# Reading an antibody interface with acyl carrier protein

The target is an acyl carrier protein from Betaproteobacteria: MDILTVIRDFLHDRLEIDPATIQPETTLAELQIDSLMLVELIFECEDKFHVTFERDTPAPKNIGELVVIVEEFIAESKKTEQT

The starting binder is an antibody Fv: VH: EVHLVESGGALVKPGGSLKLSCAASGFTISNYHMSWVRQTPDKRLEWVATIYKGGRSPYYPDSVKGQFTISRDNAKNTLYLQMSSLKSEDTAMYYCSIMSGDEDGYWGQGTSVTVSS VL: DVLMTQTPLSLPVSLGDQASISCKSSQSVLTSFWNNLLEWYLQKPGQSPKLLVYKASLLKSGVPDRFSGSGSGTDFTLKISRVEAEDLGTYYCFQILRSRYAFGGGTKLEIK

A model of the two together, with the target as the first chain:
Amino acid sequence: MDILTVIRDFLHDRLEIDPATIQPETTLAELQIDSLMLVELIFECEDKFHVTFERDTPAPKNIGELVVIVEEFIAESKKTEQT
Amino acid sequence: EVHLVESGGALVKPGGSLKLSCAASGFTISNYHMSWVRQTPDKRLEWVATIYKGGRSPYYPDSVKGQFTISRDNAKNTLYLQMSSLKSEDTAMYYCSIMSGDEDGYWGQGTSVTVSS
Amino acid sequence: DVLMTQTPLSLPVSLGDQASISCKSSQSVLTSFWNNLLEWYLQKPGQSPKLLVYKASLLKSGVPDRFSGSGSGTDFTLKISRVEAEDLGTYYCFQILRSRYAFGGGTKLEIK
Repeated sequence: MDILTVIRDFLHDRLEIDPATIQPETTLAELQIDSLMLVELIFECEDKFHVTFERDTPAPKNIGELVVIVEEFIAESKKTEQT
Repeated sequence: EVHLVESGGALVKPGGSLKLSCAASGFTISNYHMSWVRQTPDKRLEWVATIYKGGRSPYYPDSVKGQFTISRDNAKNTLYLQMSSLKSEDTAMYYCSIMSGDEDGYWGQGTSVTVSS
Repeated sequence: DVLMTQTPLSLPVSLGDQASISCKSSQSVLTSFWNNLLEWYLQKPGQSPKLLVYKASLLKSGVPDRFSGSGSGTDFTLKISRVEAEDLGTYYCFQILRSRYAFGGGTKLEIK
């Protein structure tokens, strides 16, 4: 399951946002995503991808930036895992 | 100016039902995550329900799941809490509140519910 | 469930003292400090709780800078550098985490 699909499903379930309107260039401000929703979405990604978001990052401005942040944490988690 | 005014608190017998209202002014409630929180006589605060902005996804703690229903009427700018099968441990002051994680946090003045034989 | 443990339960002070209140979570808030959804509220007698601190360390507009919040993970602290009479009342910590909402048991700040 890709990260954009996880984000779209979450936003549809929690905020009733049409997944088709959510594109990488869509801003978090346009979707009216607040601090509570961003943190809940981050926790959903942690659970779904088995990662931990431990370092400080700039807040993403749009969905594409959020996807990149999640990809980076997934990659960092895999480098520290034992196979 | 933001105001939240709760109403509908009453004395009810065990097993009874009650519907609380929270009238909002100075903002549009559909733009905020709205919650009900109760304060029991020992002054402990307990969360009892949340409804997310724009959403159909109410959340409840296990202690009241199936007993309480949060809803809102956007046309009346009003939040509701439907309570059923009331028990003595539901005796509390009930507050409605804005829960955002930002500096918007705000609580009404509360409405008192007493469940007693 | 997330449990929030506040200490002390009662904090007697003299005006002008420094006060420190602890809040410990049974479950870690694991994101960066800008994502900590830990809040501090003050409830004065006969009033509803009023927000003082959000995101663990940010002061609500109008809150005096003698208040400061700190902490991360499971350990959070509210400090008052010089207690004034208007600061008396009961302080609650509050955490929003994974659609679970938990309050500390309260700390009553009162005159010795």

Antibody residues are labelled HC (heavy chain) or LC (light chain), numbered sequentially along each chain. Residues without a label belong to the target. All structures and outcomes here come from computation, and none has been tested at the bench.

The site centers on a helical stretch from S35 to D47, where hydrophobic L36, M37, L38, V39 and F43 mix with acidic E40, E46 and D47. The heavy chain covers D34 and the start of that stretch, and reaches across to D13, R14 and E16. The light chain follows the helix and touches the loop around D56.

Each round mutates the parent sequence, meaning the best design so far, and is compared with it.

## The charged rim and the central helix

Round 1 makes HC Y59H, replacing a tyrosine that lies against R14 and hydrogen-bonds to it. Predicted affinity is about the same, so the parent stays. The histidine makes no lasting contact, but HC Y52 picks up a hydrogen bond to R14, which may compensate.

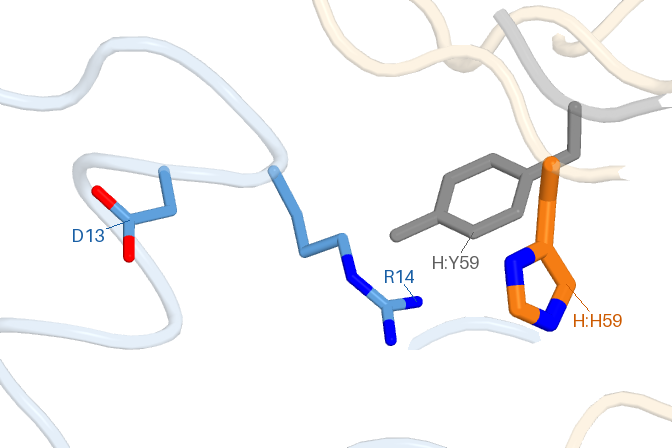
HC Y59H near D13 and R14, with the old side chain in gray, the new one in orange and target residues in blue. These views use one predicted model apiece and draw its polar contacts as dashes; the description keeps to bonds found in a majority of the models.

In round 2, LC R98K changes an arginine that rests on F43 and forms salt bridges with E46 and D47. There is no real change in predicted affinity, and arginine is kept. Lysine holds on to F43 and D47 while losing E46, so a long, positive side chain of either kind seems adequate.

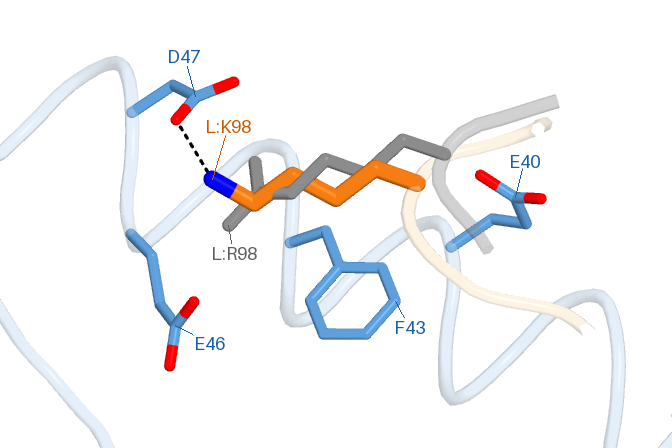
LC R98K with E40, F43, E46 and D47.

Round 3 tries LC W34S, removing a large ring that leans on L38. Predicted affinity holds level and the mutation is dropped. Serine hydrogen-bonds to D56 through both backbone and side chain, apparently an even trade for the hydrophobic contact.

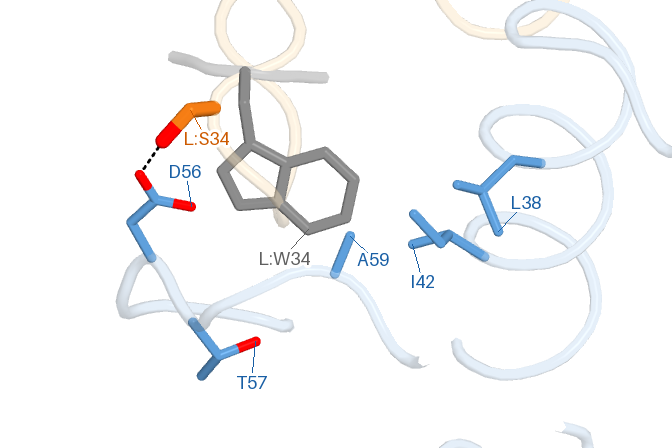
LC W34S with L38, I42, D56, T57 and A59.

HC H33 hydrogen-bonds to D34 and touches L36 and M37, and round 4 makes it HC H33R. The parent stands, with predicted affinity essentially unchanged. Arginine forms salt bridges with D34 and E40, but HC K53 loses its own bridge to D34 and its hydrogen bond to the Q32 backbone. The new charge may largely displace an existing interaction.

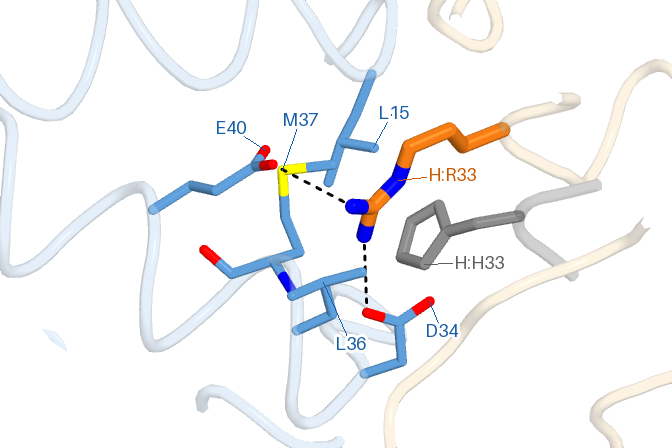
HC H33R with L15, D34, L36, M37 and E40.

Round 5 brings HC S100L, at a serine whose backbone hydrogen-bonds to the backbone of L36. This leaves predicted affinity where it was, and serine stays. The bond disappears and leucine only grazes L36, so the added hydrophobic bulk finds little to cover.

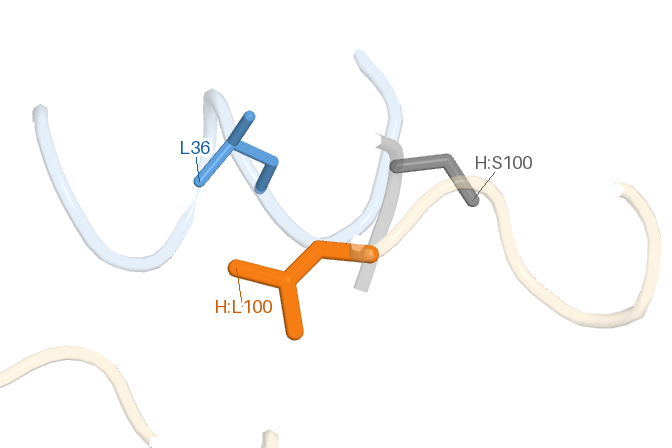
HC S100L beside L36.

## The edges of the site

Round 6 tests LC L30V, at a leucine that just brushes F53 and E54. Predicted affinity is similar, and the parent is retained. Valine has no persistent contact with the target, but there was probably little to lose.

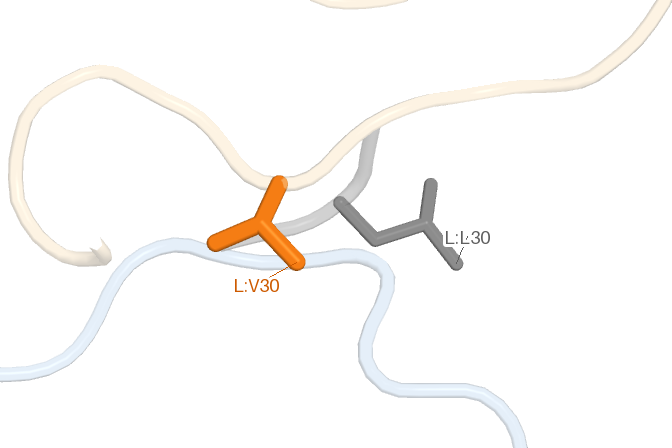
LC L30V, with the old binder overlaid on the new pose and no target residue close enough to draw.

Round 7 pairs HC S57T with HC D102E. The serine hydrogen-bonds to the D13 backbone, and the aspartate to S35. Together they make no appreciable difference to predicted affinity, and neither is kept. Threonine preserves the D13 bond, while glutamate reaches both the side chain and backbone of S35. Each retains the chemistry of the residue it replaces.

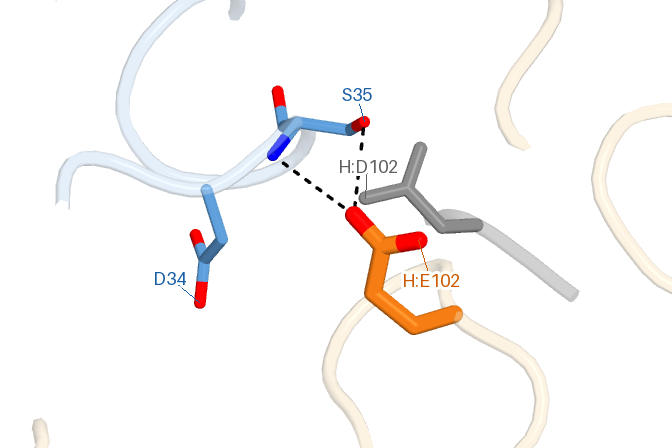
HC D102E with D34 and S35.

Round 8 combines HC R56S and HC S57F. The arginine lies along E16, with a salt bridge and a backbone hydrogen bond, and the serine bonds to D13. Predicted affinity comes out about even, so the parent carries on. HC S56 keeps only the backbone bond, and HC F57 settles against R14 as HC Y59 loses hold of it. This edge appears to accept several arrangements, although the pair could hide offsetting effects.

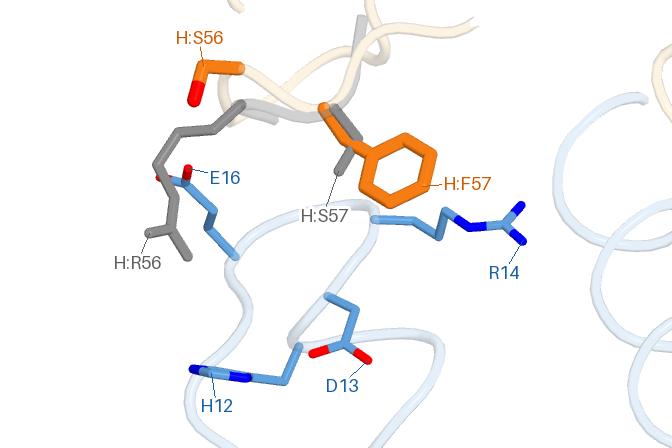
HC R56S and HC S57F with H12, D13, R14 and E16.

## Along the helix from L36 to F43

In round 9, LC L37A shortens a leucine that sits against L36 and V39. Predicted affinity is lower, and leucine stays. Alanine has no stable contact with the target, and the salt bridge from HC R56 to E16 also goes. The likeliest cost is leaving hydrophobic helix surface uncovered.

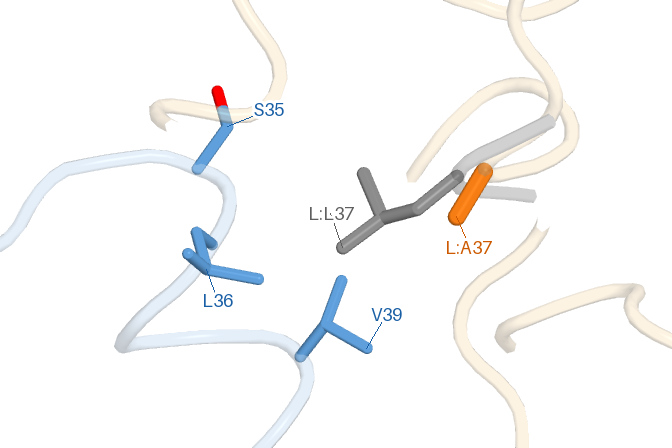
LC L37A with S35, L36 and V39.

Round 10 makes LC L97Y, where leucine contacts F43. Predicted affinity is higher, and this design becomes the parent sequence. Tyrosine has the same partner, with small contact changes around the heavy chain. An aromatic ring may simply fit against F43 better than a branched aliphatic side chain does.

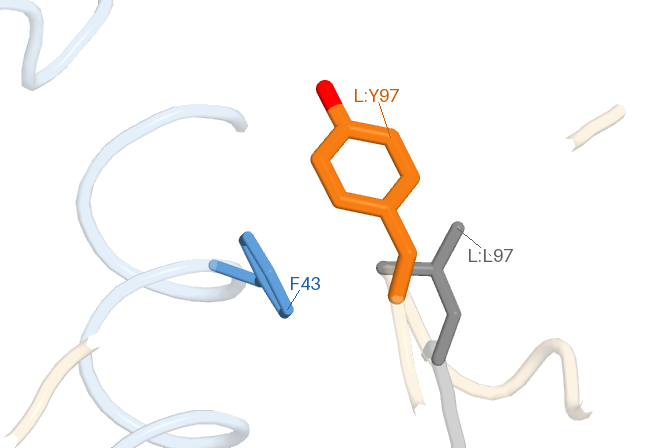
LC L97Y beside F43.

Round 11 tries HC S100R. In this parent, the serine touches D34 as well as bonding to the L36 backbone. Predicted affinity hardly moves, and the mutation is set aside. Arginine only skims D34, S35 and L36, with no salt bridge despite the nearby acid. Like leucine, it seems to find no use for its length.

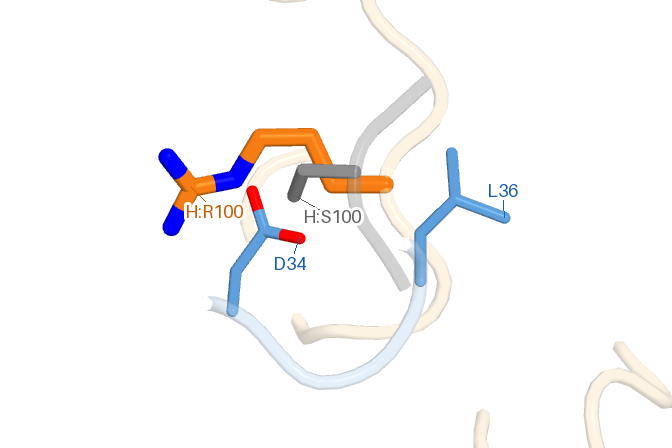
HC S100R with D34 and L36.

Round 12 makes LC Y97K, exchanging the ring on F43 for a flexible, charged chain. The result is lower predicted affinity, so tyrosine remains. Lysine still touches F43 but gains no acidic partner. Since leucine also ranks below tyrosine, the kind of surface offered to F43 probably matters more than merely reaching it.

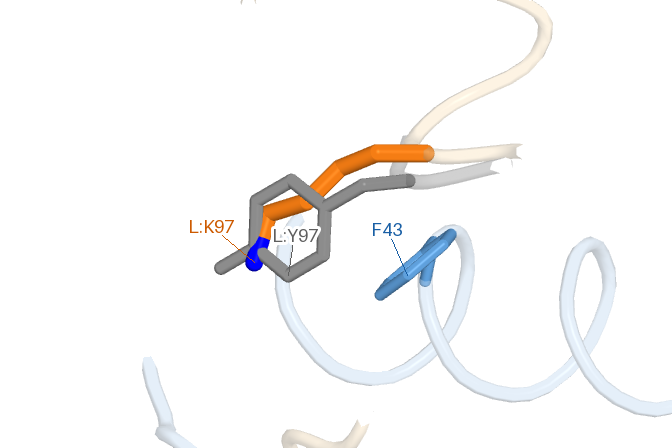
LC Y97K beside F43.

With HC H33Y, round 13 replaces a histidine that currently bonds to D34 and touches L36. Predicted affinity matches the parent's, and histidine is kept. Tyrosine lies against L36 and M37 without the D34 bond. Histidine, arginine and tyrosine all fare alike here, suggesting that polar and hydrophobic contacts can substitute for one another.

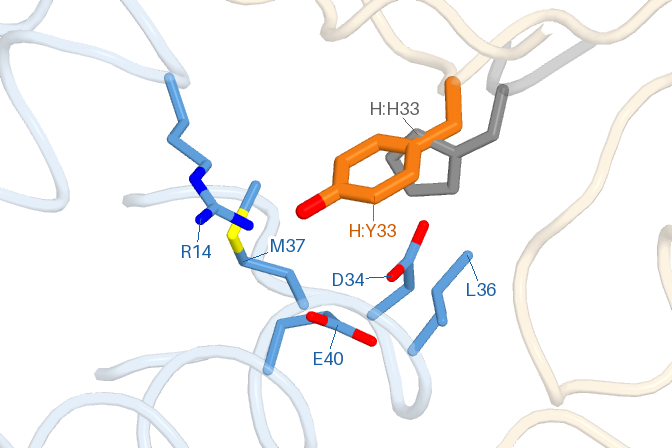
HC H33Y with R14, D34, L36, M37 and E40.

Round 14 repeats LC R98K, now next to LC Y97, with the arginine still contacting F43, E46 and D47. Once again predicted affinity is about the same and the parent holds. This time lysine keeps F43 but forms neither salt bridge, which suggests those bridges contribute little.

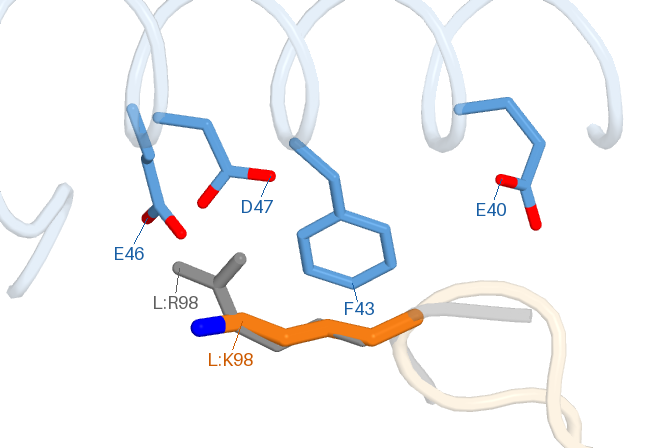
LC R98K with E40, F43, E46 and D47.

## CDR-L1 between the helix and the D56 loop

Round 15 introduces LC S32I and LC L37F together. The serine's backbone hydrogen-bonds to D56, while the leucine touches S35, L36 and V39. Predicted affinity is higher, and both mutations enter the parent sequence.

Isoleucine nestles among I42, F53, D56, T57 and F73, a largely hydrophobic patch, and phenylalanine keeps the leucine's partners. On the heavy chain, HC H33 trades D34 and L36 for M37. Burying the new patch is a plausible source of the gain, but neither mutation is tested alone, so the credit belongs to the pair.

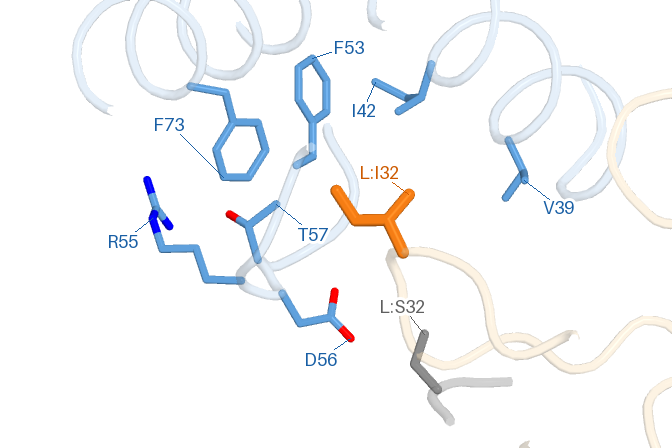
LC S32I, with the old binder overlaid on the new pose, near V39, I42, F53, R55, D56, T57 and F73.

Round 16 couples HC Y52K with LC I32N. The tyrosine bonds to R14 and lies against R14 and M37, and the isoleucine occupies the patch just described. Predicted affinity is far lower, and the parent is unchanged.

The antibody settles into a different position. Lysine touches E40 in place of the tyrosine's partners, and asparagine makes only a hydrogen bond to the F53 backbone. Losing nonpolar contact on both sides of the interface could explain the drop, though the mutations' separate shares are unknown.

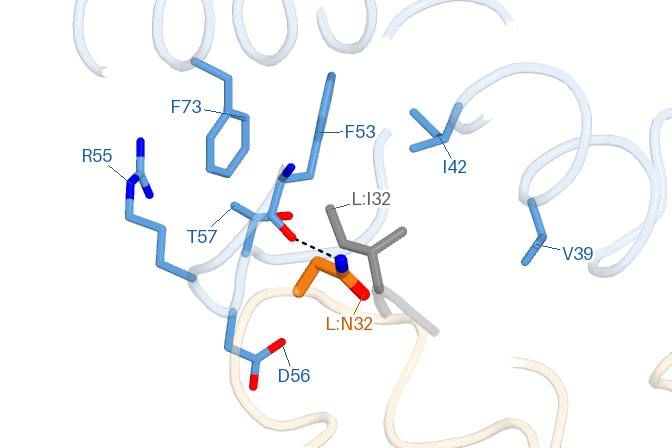
LC I32N with V39, I42, F53, R55, D56, T57 and F73.

Round 17 makes LC F33L. In this parent, the ring spans L38, I42 and the loop from T57 to P60, while the backbone bonds to D56. Predicted affinity is lower, so phenylalanine stays. Leucine retains D56, T57, A59 and P60 but loses L38, I42 and P58, and nearby LC T31 lets go of V39 and F43. Leucine is probably too small to bridge helix and loop.

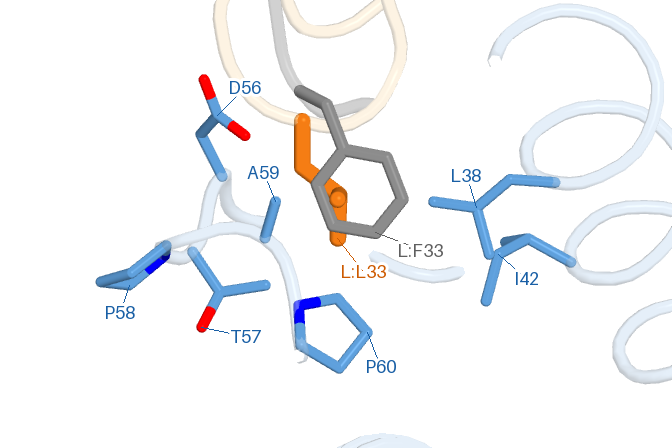
LC F33L with L38, I42, D56, T57, P58, A59 and P60.

Round 18 tests LC W34H. The tryptophan now lies against D56 and hydrogen-bonds to it through backbone and side chain. This yields higher predicted affinity and a new parent. Histidine keeps only the backbone bond, and LC I32 also loses touch with D56. These contacts do not explain the gain.

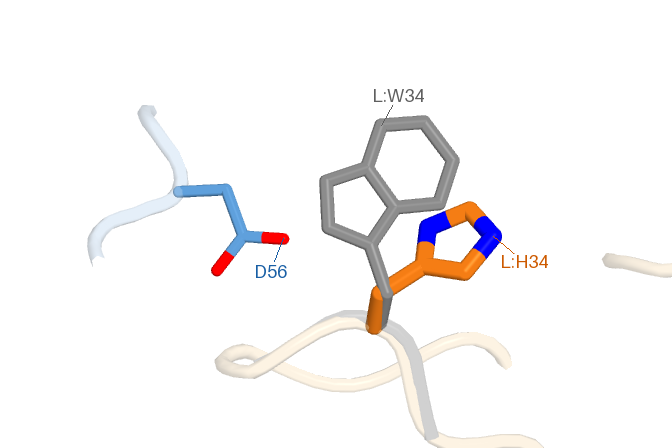
LC W34H beside D56.

## What this target wants

The best design overall carries LC S32I, LC W34H, LC L37F and LC L97Y, with the heavy chain unchanged. Its predicted affinity is far higher than the starting antibody's, and its interface is modelled with confidence.

Its sequence is: VH: EVHLVESGGALVKPGGSLKLSCAASGFTISNYHMSWVRQTPDKRLEWVATIYKGGRSPYYPDSVKGQFTISRDNAKNTLYLQMSSLKSEDTAMYYCSIMSGDEDGYWGQGTSVTVSS VL: DVLMTQTPLSLPVSLGDQASISCKSSQSVLTIFHNNFLEWYLQKPGQSPKLLVYKASLLKSGVPDRFSGSGSGTDFTLKISRVEAEDLGTYYCFQIYRSRYAFGGGTKLEIK

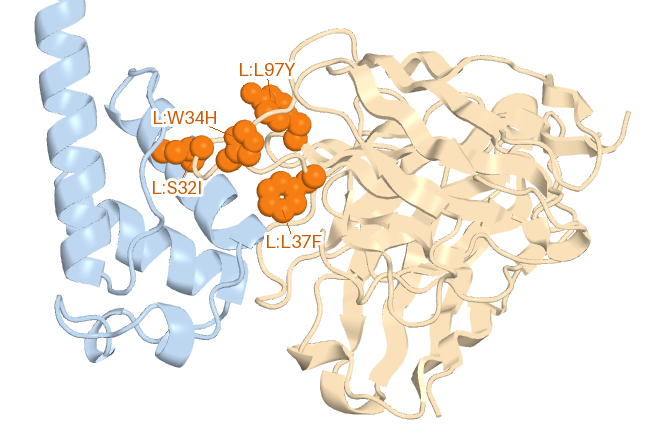
The final complex, with the target in pale blue, the binder in pale orange and side chains that differ from the start as orange spheres.

The predictions favor covering the target's hydrophobic surface with well-fitted light-chain residues. LC 97 does best with an aromatic ring against F43. LC 37 needs enough bulk to cover L36 and V39, and LC 33 prefers phenylalanine spanning L38, I42 and the T57–P60 loop. Isoleucine at LC 32 reaches I42 and F73, although its support comes only from paired mutations, as does that for phenylalanine at LC 37 and tyrosine at HC 52. Histidine is favored over tryptophan at LC 34 once the LC I32 and LC F37 pair is in place.

The polar rim is more forgiving. Adding or removing salt bridges there changes predicted affinity little, and longer side chains at HC 100 bring no benefit. What the predictions disfavor is shrinking LC 33 or LC 37, putting lysine against F43 at LC 97, or replacing LC I32 and HC Y52 together with asparagine and lysine.